Engineer: A tyrosine on a loop of our target, a bacterial YopX family protein, lies against the second and third helices of a 93-residue minibinder.

The target sequence is: MTREIKFRGKRVDTGEWVFGYFAYISDGTTEHKKIPVIFTGDTGYNLYEELVIKRFEVIPETVGQYTGLKDKNGKEIYERDILRLKCVLLNDLGQSNAYYRYEVIEWYQSPYNIGWRIRNGSLTMMIKPSALKTMKAEVFGNIHDNPELLKEIK

The starting binder is: GKEERKDLKTVLEIAQFMVMGIANGQLEKDNVDLLYQNVKDNKAFTKEEKELAKKIYSIVMSKDDTEDLSDKERKELIKLLFKLIRSIKKQLQ

How should I read the outcomes?

Analyst: Every structure and outcome here is computed, not measured. Each step mutates the binder and is compared with the running best.

Engineer: What does D30Q do, in helix 2?

Analyst: It is computed to be strongly unfavorable. D30 hydrogen-bonds to target Y108, S110 and N113 and lies against that loop tyrosine, Y112. With glutamine the binder cannot be placed reliably, which suggests this polar cluster suits a short, charged acceptor.

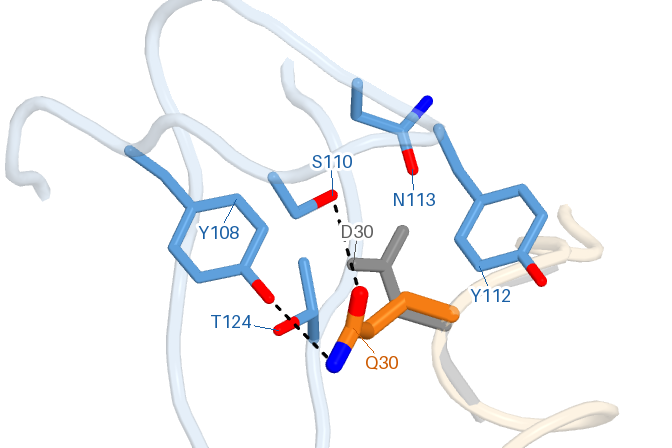
D30Q near target Y108, S110, Y112 and N113, with the old side chain gray, the new one orange and target residues blue. Throughout, dashed lines are the polar contacts of just the one model drawn; the text follows the consensus of the predictions, so the two can differ.

Engineer: And F17Y, in helix 1?

Analyst: This is computed to be favorable and becomes the running best. Phenylalanine rests on target N120, L123, T124 and M125, while tyrosine keeps only N120 and L123. The hydroxyl may suit a partly polar surface, but the contacts don't explain the gain.

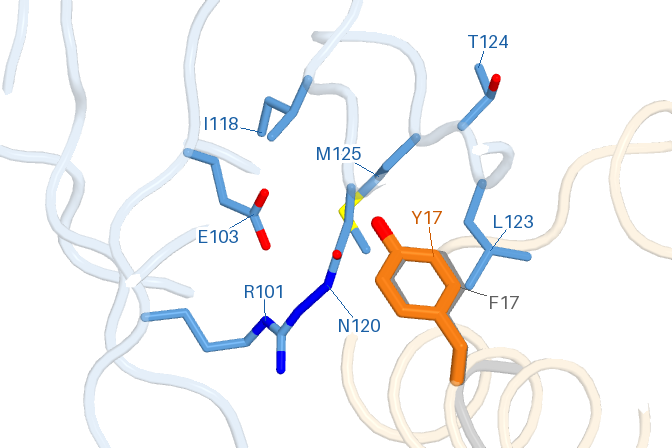
F17Y beside target N120, L123, T124 and M125.

Engineer: What about I14D/E28D?

Analyst: The pair is computed to be highly unfavorable, leaving no dependable binding mode. I14 covered target L123, and E28 hydrogen-bonded to target N113 and the M126 backbone. A charge beside leucine or a shortened reach could each be responsible.

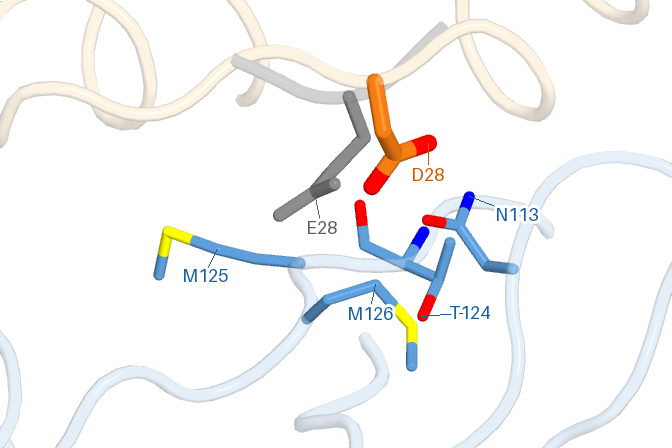
E28D with target N113, M125 and M126.

Engineer: How does L34I/F82L fare?

Analyst: It is computed to be unfavorable. Position 34 still meets target S122, but where F82 in helix 4 spanned target L90, N91 and D92, leucine only grazes N91. Binder R86 trades its salt bridge with D92 for a backbone hydrogen bond, and binder V19 picks up L90. Neither mutation can be blamed alone.

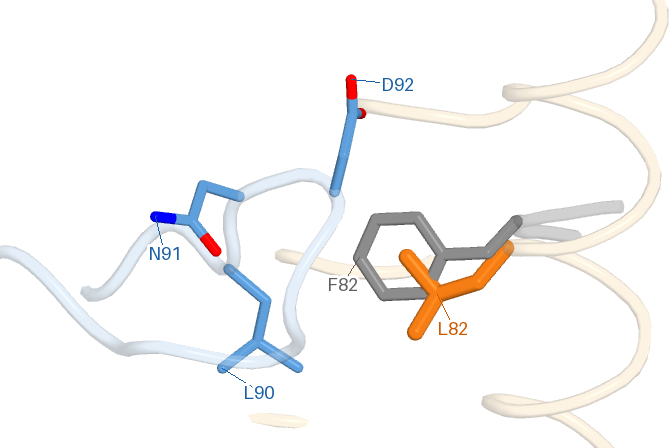
F82L beside target L90, N91 and D92.

Engineer: What happens with D30E?

Analyst: That mutation is computed to be unfavorable. Glutamate keeps the hydrogen bonds to target S110 and N113 but loses the one to Y108, and binder D33 stops packing against target Y112. The charge is unchanged, so the extra length probably spoils the fit.

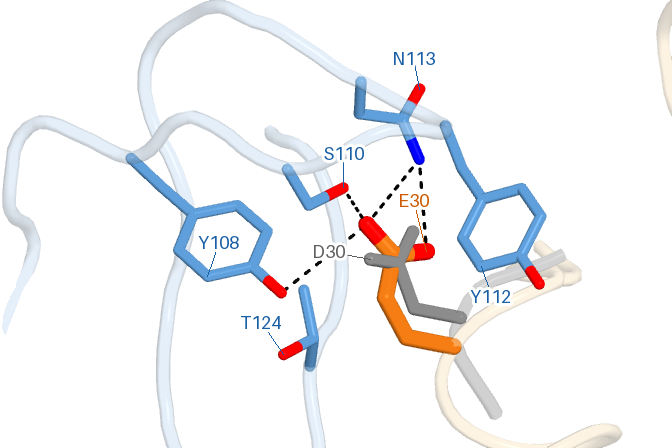
D30E among target Y108, S110, Y112 and N113.

Engineer: And L34D, in helix 2?

Analyst: It is computed to be unfavorable. Leucine leaned on target S122, whereas aspartate finds no lasting partner. Target L123 loses binder N31 and gains binder E13. This edge seems to suit leucine better than a short acid.

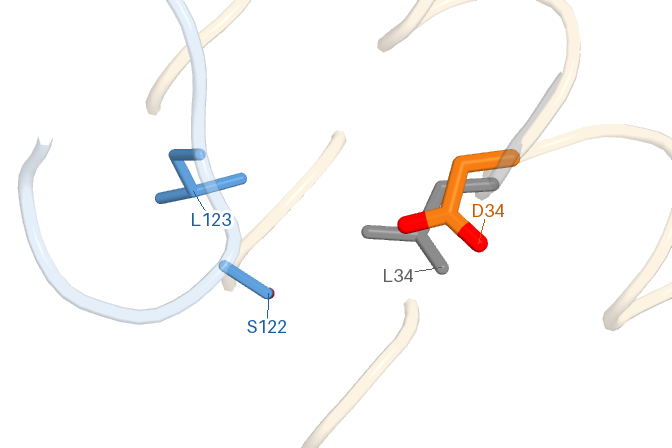
L34D near target S122 and L123.

Engineer: What of N31Y, in the same helix?

Analyst: It is computed to be very unfavorable. N31 touches target L123 and hydrogen-bonds to the T124 backbone. With tyrosine the binder's placement becomes uncertain, perhaps because the ring cannot reproduce that close bond.

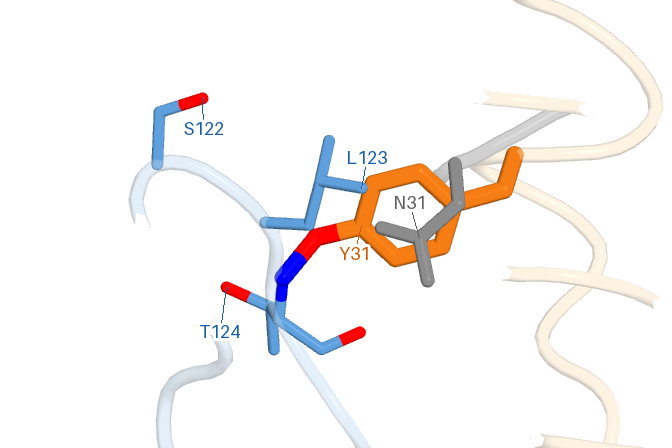
N31Y beside target S122, L123 and T124.

Engineer: And N31I?

Analyst: Isoleucine is also computed to be strongly unfavorable, with no trustworthy docking. It is close to asparagine in size, but its side chain cannot hydrogen-bond to target T124, which points to polarity mattering here.

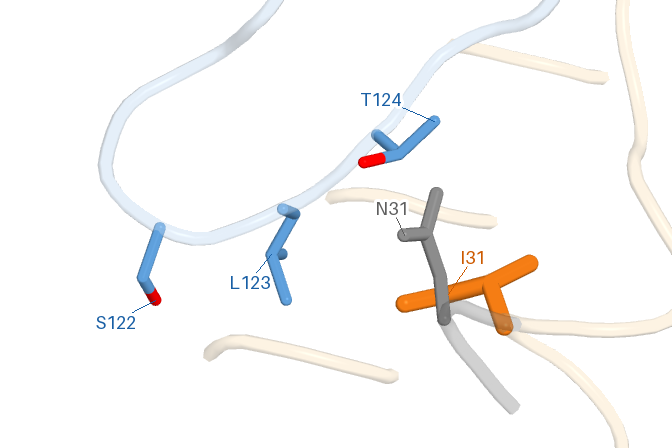
N31I beside target S122, L123 and T124.

Engineer: What does L34W give?

Analyst: A change computed to be highly unfavorable. Tryptophan still touches target S122, but binder M20 leaves target M125, binder N31 leaves target L123, and binder N24 loses its bond to the target V88 backbone. The bulky ring may shift the whole binder.

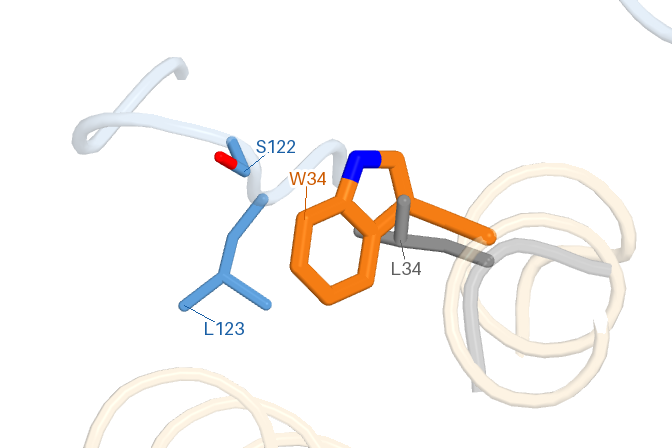
L34W near target S122 and L123.

Engineer: How about K29V, early in helix 2?

Analyst: It is computed to be unfavorable. Both side chains lie against target Y112, so the contacts leave this unexplained. Valine's lower helix propensity or the lost charge might contribute.

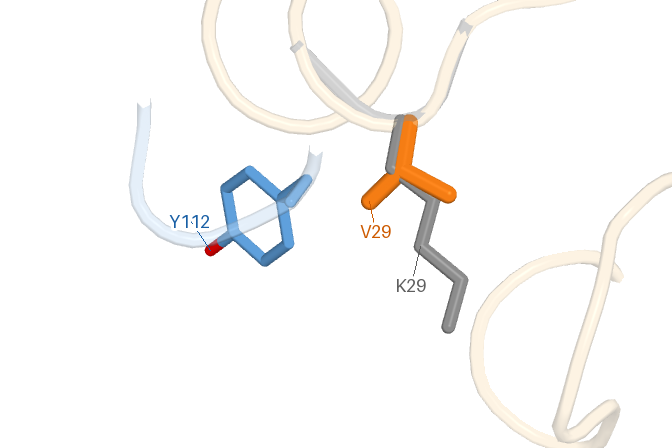
K29V next to target Y112.

Engineer: And E28Q, in the preceding loop?

Analyst: The swap is computed to be unfavorable. Glutamine stays against target M125 and M126 but drops the hydrogen bonds to N113 and the M126 backbone, although binder Y17 gains M125. A carboxylate is plausibly the better acceptor here.

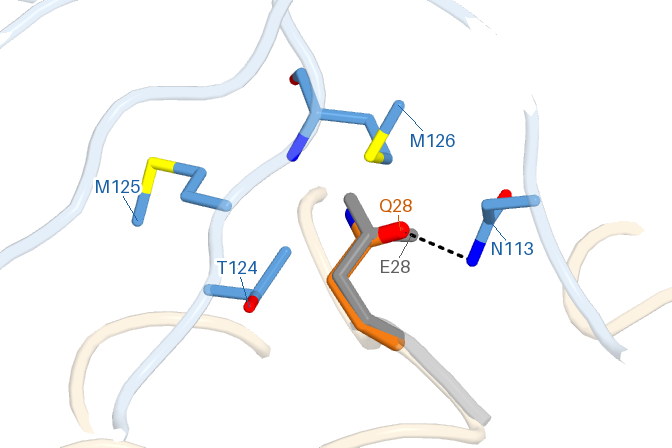
E28Q with target N113, M125 and M126.

Engineer: What about N31L?

Analyst: It is computed to be strongly unfavorable, and no reliable complex emerges. Leucine resembles asparagine in shape but lacks the amide, strengthening the inference that the bond to the target T124 backbone matters.

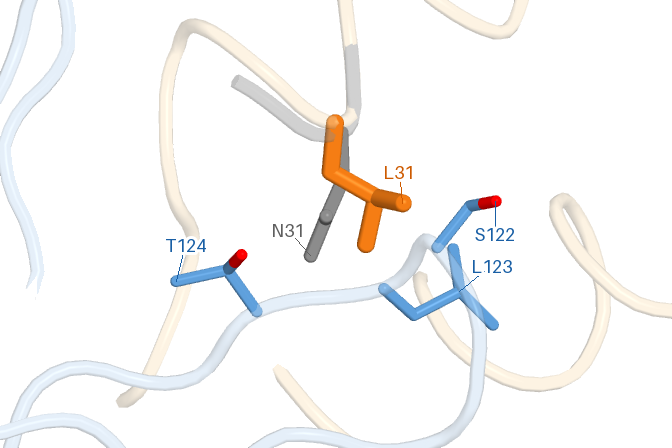
N31L, laid onto the earlier design's pose, near target S122, L123 and T124.

Engineer: How does F82Y compare?

Analyst: It is computed to be about neutral, so F82 stays. Tyrosine keeps target L90 and N91 while losing D92. Either ring seems to serve on this surface.

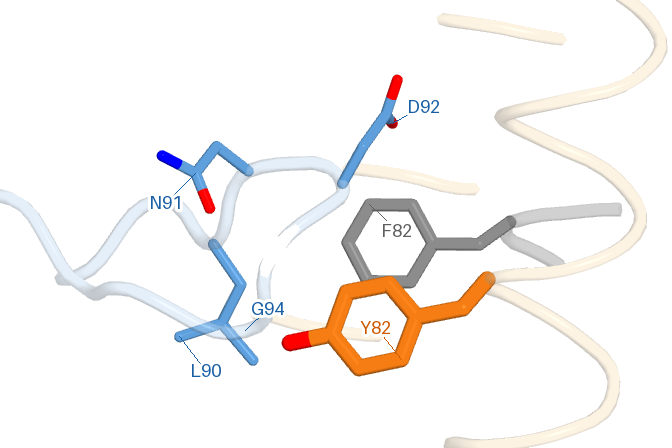
F82Y beside target L90, N91 and D92.

Engineer: What about M20F/G21N, in helix 1?

Analyst: Together they are computed to be favorable, and both join the running best. M20 lay on target C87 and M125, while F20 meets C87 and R101, whose charged group can pair well with an aromatic ring. Glycine had no regular partner, and N21 just brushes target T124 and M125. The credit cannot be divided.

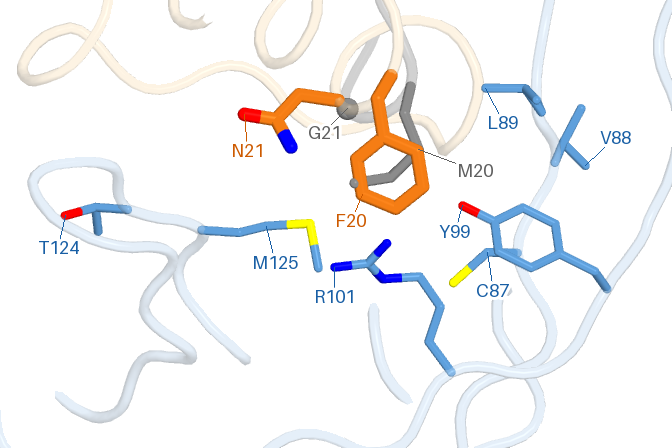
M20F/G21N with target C87, R101, T124 and M125.

Engineer: And L27P, in the loop after that helix?

Analyst: Proline is computed to be favorable and is carried forward. Neither residue holds a target contact, so the effect is presumably indirect, perhaps a stiffer loop. Binder Y17 gains target T124, binder F20 gains target M125, and binder D65 forms a salt bridge with target K128. Meanwhile binder Q26 leaves M125, and binder E28 loses its bond to target N113.

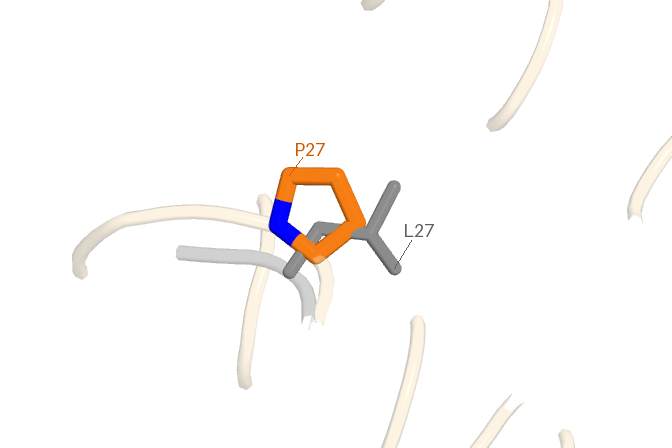
L27P, with no target residue close enough to be drawn.

Engineer: What does D30L/N31H do?

Analyst: This combination is computed to be very unfavorable. L30 keeps target Y112 but forfeits the hydrogen bonds to Y108, S110 and N113. H31 only skims target T124, without the backbone bond. Binder I14 and F20 also lose packing, and new hydrogen bonds from binder E28 and E67 evidently don't compensate. Both mutations may contribute.

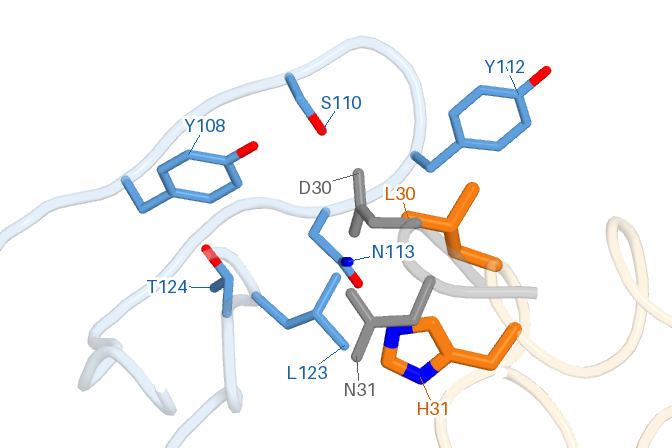
D30L/N31H among target Y108, S110, Y112, N113 and T124.

Engineer: And Q16R/Y17F?

Analyst: They are computed to be roughly neutral, and neither is kept. Position 16 has no stable target contact either way, and F17 covers target N120, L123 and T124 just as Y17 does. The hydroxyl may matter little in this background, though Q16R could mask an effect.

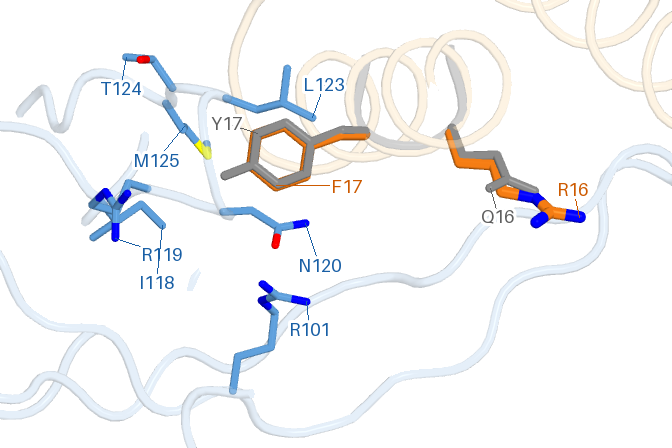
Q16R/Y17F near target N120, L123 and T124.

Engineer: What happens with Y17G?

Analyst: It is computed to be strongly unfavorable. Packing against target N120, L123 and T124 gives way to a hydrogen bond from the glycine backbone to N120. Binder N21 and E28 gain hydrogen bonds, but binder D65 and E67 lose their links to target K128 and S130, respectively. The ring probably helps seat the helix, which glycine may also destabilize.

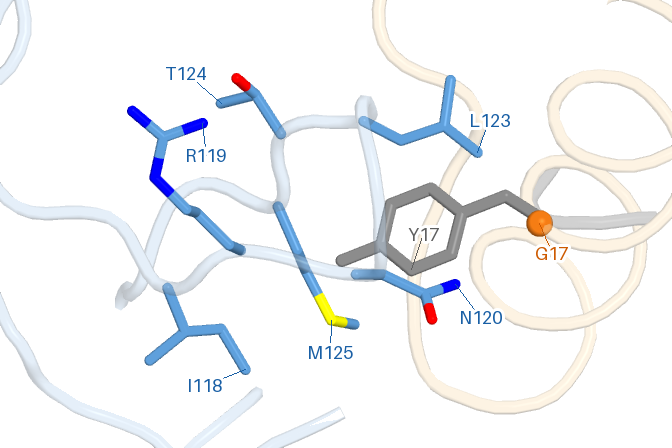
Y17G near target N120, L123 and T124.

Engineer: Which design comes out best overall?

Analyst: The one carrying F17Y/M20F/G21N/L27P. It is computed to be far more favorable than the start, with a confidently predicted interface.

Its sequence is: GKEERKDLKTVLEIAQYMVFNIANGQPEKDNVDLLYQNVKDNKAFTKEEKELAKKIYSIVMSKDDTEDLSDKERKELIKLLFKLIRSIKKQLQ

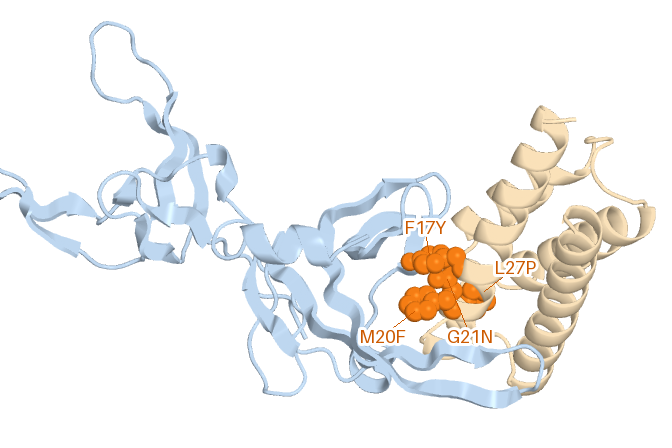
The final complex, with the target pale blue, the binder pale orange and the side chains of F17Y/M20F/G21N/L27P as orange spheres.

Engineer: So what does this target want from a binder?

Analyst: The predictions favor short, precisely placed polar groups on helix 2: D30 for target Y108, S110 and N113, and N31 for the target T124 backbone. Nearby they favor E28 reaching the target M126 backbone, K29 against target Y112, and proline at binder position 27.

Around that center they favor broad packing: an aromatic ring at 17 over target N120 and L123, F20 by target C87 and R101 (seen only together with N21), and phenylalanine or tyrosine at 82 over target L90 and N91. Leucine fares best among the residues tried at 34.

They argue against lengthening or neutralizing D30, putting hydrophobic or bulky residues at 31, removing the charge at 28 or the ring at 17, and placing valine at 29 or aspartate or tryptophan at 34.